How does a protein grip a surface that mixes charged side chains with oily ones and with the backbone of β-strands? Burying oily groups pays, but polar groups stripped of water need new partners. That is the problem posed by this site on a DUF402 domain-containing protein from Exiguobacterium, and the binder is a nanobody with three binding loops, CDR1 to CDR3.

Target: MIKKRYADRRDWRRITQRHYVHEQVENEVFNGHVTLLQLIEVTSPLDVRYGDEIVRIADAGYVWVQQFPIDAHHAVTSMYDAAGQLVQTYIDICLRTGLEDGRVYWEDLFLDLIALPSGQVVSRCG

Starting nanobody: QVQLQESGGGLVQAGGSLRLSCTYSGQTSYINAFGWFRQAPGKERETVATIDAIDGTLQYADAVKGRFTISRDNAKDTVYLEMNSLKPEDTAVYYCASIQSSPNDDEQANWGQGTQVTVSS

Backbone model:
């Protein structure tokens, strides 16, 4: 099963005010798309559970930095709280990433890796 | 994405009991909650009971408190609604639903097809 997703997260009703920036980057260490999504206002916080650990991934002031390397089969989202602390790194396995009508997208294969600040790595299917 | 299948409905006399089952499958990662809902003819769908998939917290509608019990068996991928002391006003189509959220998806609900419960006087 494959789902096309867009980096601007326009379909997220929780996010009521946002700042979104997209930059195409090419240098010696990275070639691809980088987006920044600042969650200025949300209707309610979003918590996700990984085993015994509950992680808040969205609230007012949070920032998601999303990376889409060219010709890769993964996308990386680093999620920061309002104080600028990393709360998790989320890795999507995808069929492809790209640009469609100016919008950065990826085709999600529903296989995910999550890295927590504790050093714990969690895998999820679906 | 998440598939939900209800069973256990039927015709029962007032004061009787039924147990509804909801088997879930598919992409079940990030399920935050399950619930039972019901819809009587000509009425809006209403919440009956919910179970938080993270901490197990239960919620019940006032009309069913003390009579209905929601539970979950993770080993069987099944959520139950045990209905006791049934009343004619409990007559409805009962639906199972799952609520999920993830780093990629804001909140989503998935619904079963429903199972009819009819309580005769």
């Amino acid at each position: 099963m494959i789902k096309k997703r867009y980096a601007d997260r326009r379909d997220w009703r929780r996010i009521t005010q946002r700042h979104y920036v997209h930059e195409q980057v090419e240098n010696e260490v990275f070639n691809g798309h980088v987006t920044l999504l600042q969650l200025i206002e949300v209707t309610s916080p979003l918590d996700v559970r990984y085993g015994d650990e509950i992680v808040r991934i969205a609230d007012a002031g949070y920032v998601w930095v999303q990376q889409f390397p060219i010709d890769a089969h993964h996308a990386v989202t680093s999620m920061y709280d309002a104080a600028g602390q990393l709360v998790q790194t989320y890795i999507d396995i995808c069929l492809r990433t790209g640009l469609e009508d100016g919008r950065v997208y990826w085709e999600d294969l529903f296989l995910d890796l999550i890295a927590l600040p504790s050093g714990q790595v969690v895998s999820r299917c679906g | 994405q998440v598939q939900l299948q209800e069973s256990g409905g039927g015709l029962v006399q007032a004061g009787g009991s039924l147990r509804l089952s909801c088997t879930y499958s598919g992409q079940t990662s990030y399920i935050n909650a399950f619930g039972w809902f019901r819809q009587a003819p000509g009425k809006e769908r209403e919440t009956v009971a919910t179970i938080d998939a993270i901490d197990g917290t239960l919620q019940y509608a006032d009309a069913v408190k003390g009579r209905f019990t929601i539970s979950r068996d993770n080993a069987k991928d099944t959520v139950y609604l045990e209905m006791n002391s049934l009343k004619p006003e409990d007559t409805a189509v009962y639906y199972c639903a799952s609520i999920q959220s993830s780093p990629n998806d804001d909140e989503q609900a998935n619904w079963g097809q429903g199972t009819q419960v009819t309580v005769s006087s």

All structures and binding effects here are computed, not measured. Residues are numbered sequentially along each chain, without an antibody numbering scheme. Each round mutates the current lead, initially the starting nanobody, and is judged against it.

In CDR1, the nanobody's Y30 rests against target V48 and R124. What does Y30S do?

Prediction: Binding is weaker, and the model finds no reliable pose. Serine is probably too small to cover the surface that the ring did.

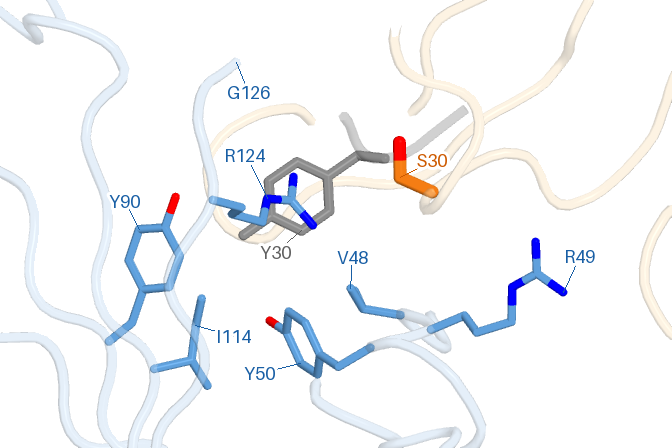
Y30S near target V48, Y50 and R124, with the old side chain gray, the new one orange and target residues blue. Only one of the repeated predictions is pictured each time, with dashes for its possible hydrogen bonds; a bond that most other predictions lack is treated as absent in the text.

Next door, S29 touches target R124 and hydrogen-bonds to the backbone of C125. How does S29D fare?

Prediction: The mutant is predicted to bind more tightly and becomes the current lead. D29 forms a salt bridge with R124, so charge pairing is a likely reason. Elsewhere, the nanobody's S101 gains a hydrogen bond to target R14.

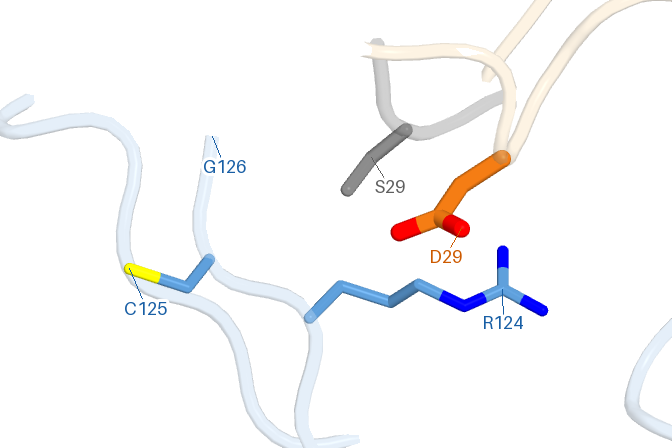
S29D beside target R124, C125 and G126.

In CDR3, S101 also lies against target L46, while S102 grazes W12, L46 and I57. What follows from S101T+S102A?

Prediction: Binding is much weaker, with no dependable pose. Added branching or a lost hydroxyl might disturb the loop, but the two cannot be separated.

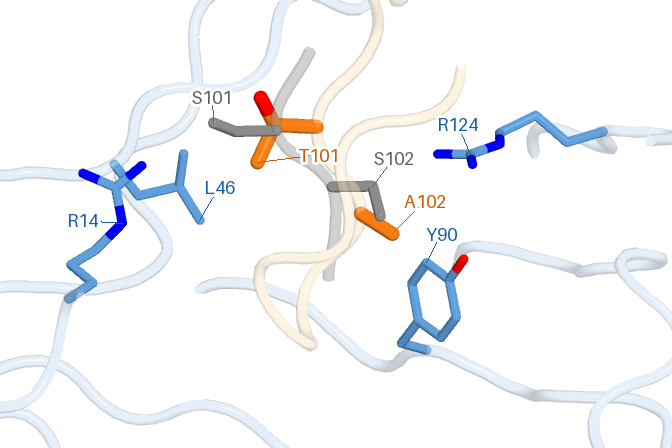
S101T+S102A near target R14, L46 and Y90.

Y30 covers target V48 and R124, and A53 in CDR2 only brushes R49. What about Y30L+A53M?

Prediction: This pair is expected to bind far more weakly. L30 meets target Y50 and R124, M53 still hardly reaches R49, and S101 loses its bond to R14. These changes do not readily explain so large a drop.

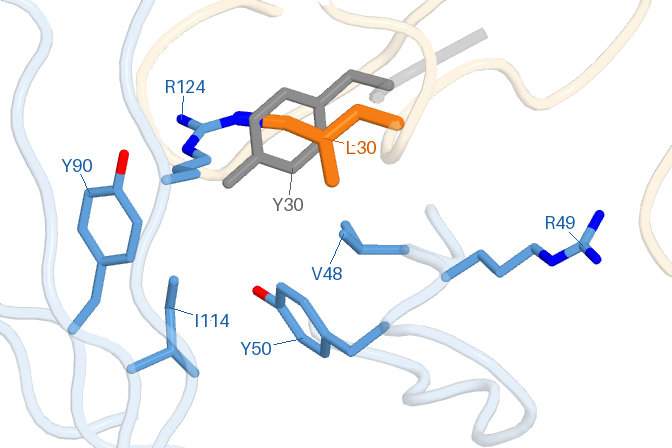
Y30L among target V48, Y50 and R124.

The nanobody's I54 contacts target D47 and I54, and its backbone hydrogen-bonds to R49. What happens with I54V, one carbon smaller?

Prediction: Binding weakens. Valine touches target R49 and I54 but loses D47 and the hydrogen bond, suggesting that the shorter side chain fits less well.

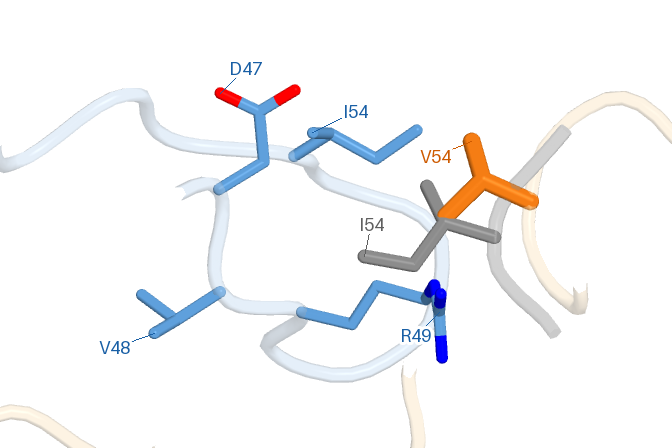
Nanobody I54V near target D47, R49 and I54.

In CDR3, N104 hydrogen-bonds to target R5, Y90, D92 and D108. D106 lies against W12, bonds to the backbone of R13 and R14, and forms a salt bridge with R14. What comes of N104K+D106Y?

Prediction: Binding is far weaker, and no trustworthy pose emerges. Lysine might suit the nearby aspartates in charge yet be too long, while tyrosine gives up the salt bridge. Either could be responsible.

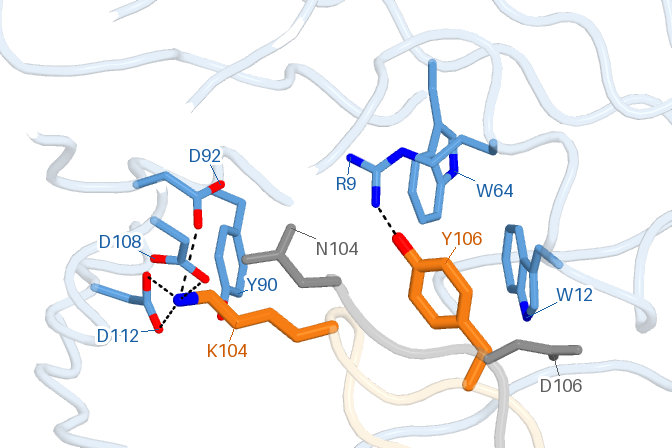
N104K+D106Y near target W12, Y90, D92 and D108.

Starting from those same D106 contacts with target W12, R13 and R14, what does D106F do alone?

Prediction: The design is modelled to bind more weakly. Phenylalanine settles against W12 and L46, but the salt bridge and hydrogen bonds disappear. Oily contact apparently cannot replace them.

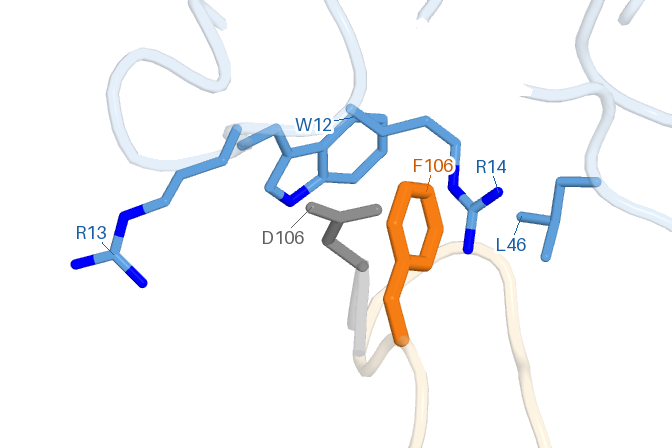
D106F beside target W12, R13, R14 and L46.

Y30 sits on target V48 and R124, and the nanobody's I54 contacts target D47, R49 and I54. How does Y30H+I54F compare?

Prediction: Binding is weaker. H30 hydrogen-bonds to R124 but leaves V48, and F54 touches only R49. Lost nonpolar contact at either position may be the cause.

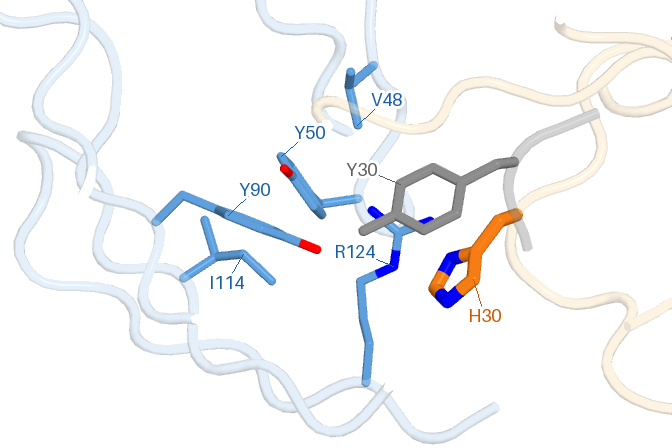
Y30H near target V48, Y50 and R124.

S101 contacts target R14 and L46, while N104 bonds to R5, Y90, D92 and D108. What is the effect of S101P+N104D?

Prediction: Binding is stronger, and the pair joins the current lead. P101 stays on L46 and gains a backbone hydrogen bond to R124. D104 keeps its backbone bond to R5 but loses the others and sits near the like charges of target D92, D108 and D112. The nanobody's D105 also loses its salt bridges. Proline may stiffen the loop enough to offset this, though neither mutation is tested alone.

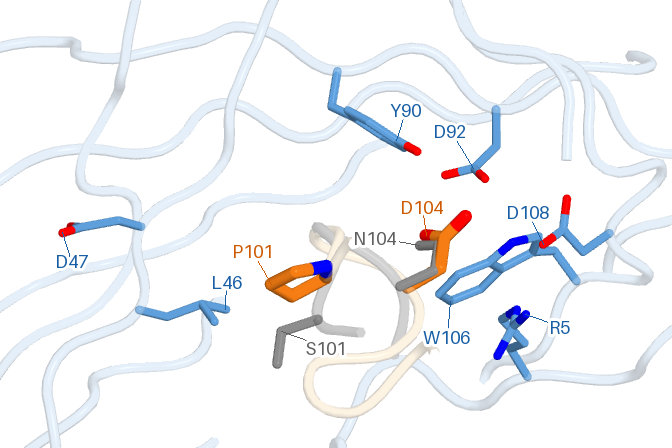
S101P+N104D near target R5, L46, D92 and D108.

Y30 now touches target R124 and bonds to the C125 backbone, while D106 contacts W12 and L46 and pairs with R14. What does Y30L+D106E change?

Prediction: Binding is about the same, so the current lead stays. L30 lies against Y50 and R124, and E106 keeps the R14 salt bridge. Preserving bulk at one position and charge at the other seems sufficient.

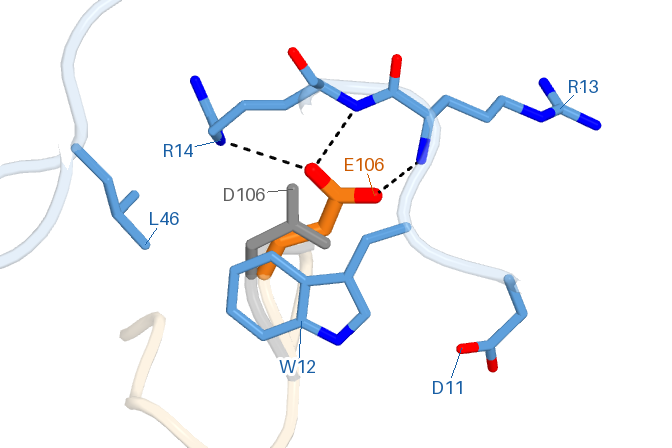
D106E beside target W12, R13 and R14.

A53 now hydrogen-bonds through its backbone to target R49. What results from A53L?

Prediction: Predicted binding strengthens, and this becomes the current lead. Leucine itself makes only glancing contact with R49, but in CDR1, Q27, D29 and Y30 gain contact with target C125, G51 and Y50 respectively. The benefit may be indirect, through how the loops sit.

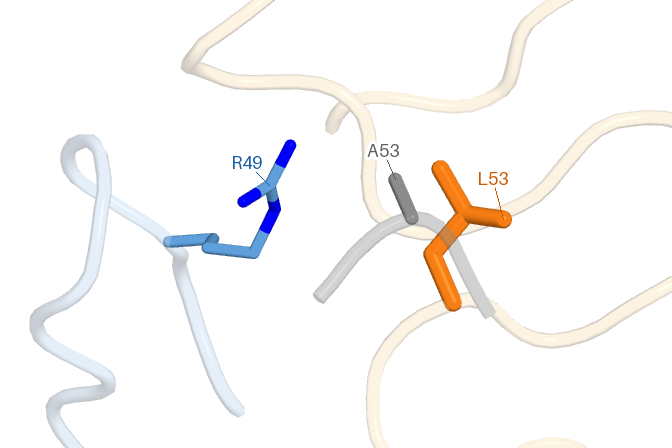
A53L beside target R49.

D52 in CDR2 has no lasting contact with the target. Does D52N matter?

Prediction: Binding is essentially unchanged, and the mutation is not kept. Asparagine finds no steady partner either, so this charge seems to matter little.

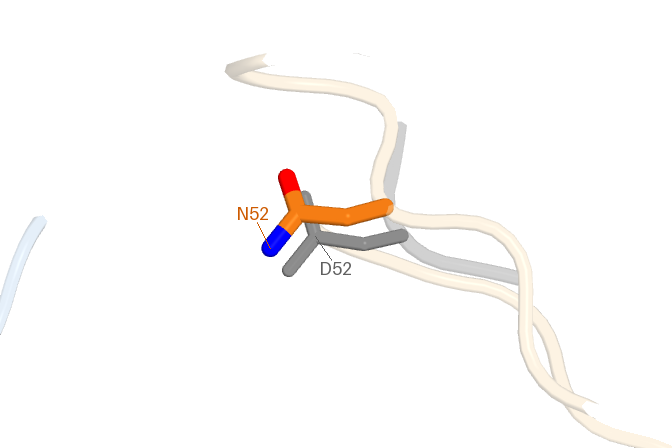
D52N, with no target residue close enough to draw.

Y30 now rests on target Y50, S123 and R124 and bonds to the S123 backbone, while D52 remains unpartnered. What about Y30L+D52N?

Prediction: Binding holds about level, and the current lead stands. L30 retains Y50 and R124, the nanobody's Q27 picks up a bond to S123, and N52 stays free. Leucine again seems an adequate substitute, which casts suspicion on A53M in round 4, although the lead differed then.

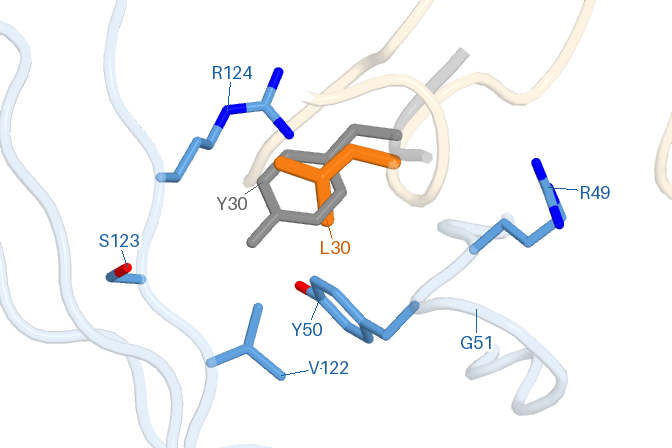
Y30L near target Y50, S123 and R124.

P103 in CDR3 nestles against target I57, W64, M79 and Y90, and its backbone bonds to R9. How does P103G fare?

Prediction: The mutant is predicted to bind much more weakly. Glycine merely skims Y90, and the nanobody's E107 loses a salt bridge to target R13. Removing the ring probably both empties a hydrophobic pocket and loosens the loop.

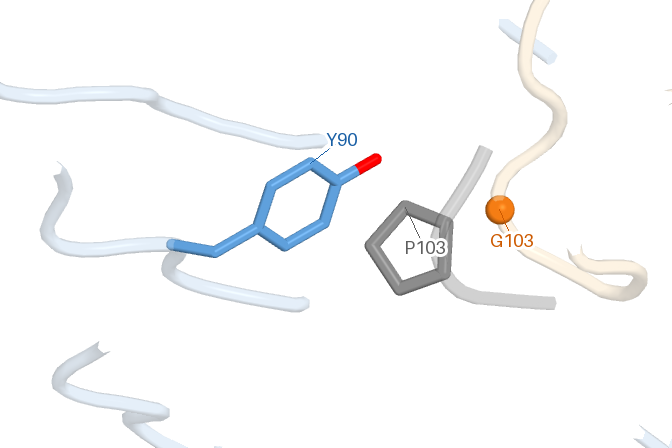
P103G near target Y90, with the old binder laid onto the new pose.

D29 now touches target G51 and uses its backbone to bond with R49 and G51. What happens on reverting it with D29S?

Prediction: Binding barely moves, and D29 stays. Serine keeps the backbone bond to G51. The earlier R124 salt bridge is already absent from this lead, which may explain why the charge is now dispensable.

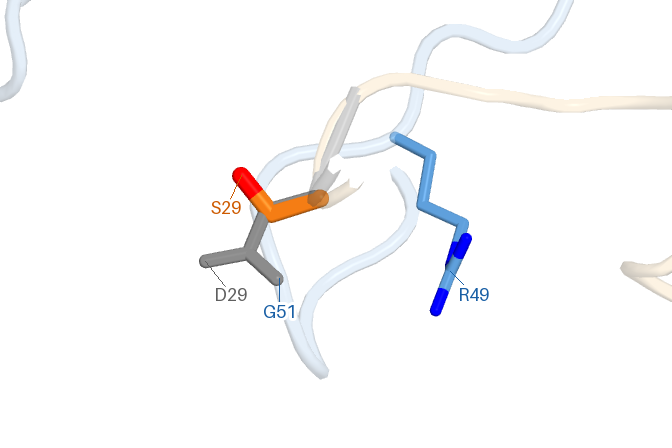
D29S beside target R49 and G51.

The best design carries S29D+A53L+S101P+N104D. It is predicted to bind far more tightly than the start, with a confidently modelled interface.

Final nanobody: QVQLQESGGGLVQAGGSLRLSCTYSGQTDYINAFGWFRQAPGKERETVATIDLIDGTLQYADAVKGRFTISRDNAKDTVYLEMNSLKPEDTAVYYCASIQPSPDDDEQANWGQGTQVTVSS

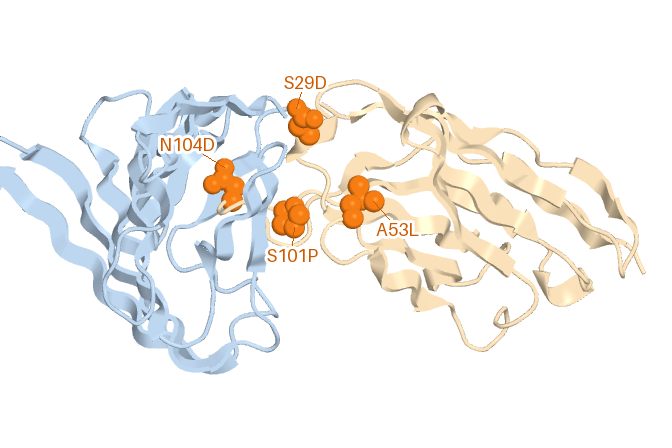
The whole final complex, target pale blue and nanobody pale orange, with side chains that differ from the start as orange spheres.

What does this target want, then? The predictions favor a CDR3 with proline at 103, filling the pocket of target I57, W64, M79 and Y90, and an acid at 106, aspartate or glutamate, to meet target R14. Nanobody P101 and D104 are favored as a pair, though the acids around D104 leave its own value uncertain.

In CDR1, they favor a large hydrophobic side chain at 30, tyrosine or leucine, against target Y50 and R124, alongside backbone hydrogen bonds to R49 and G51. Aspartate at 29 helps early but later appears optional. In CDR2, leucine at 53 and isoleucine at 54 are preferred, while 52 tolerates asparagine.

The predictions argue against glycine at 103, an aromatic ring in place of the acid at 106, serine at 30 and valine at 54. Mutations that lose only in pairs deserve caution, but their individual effects remain unknown.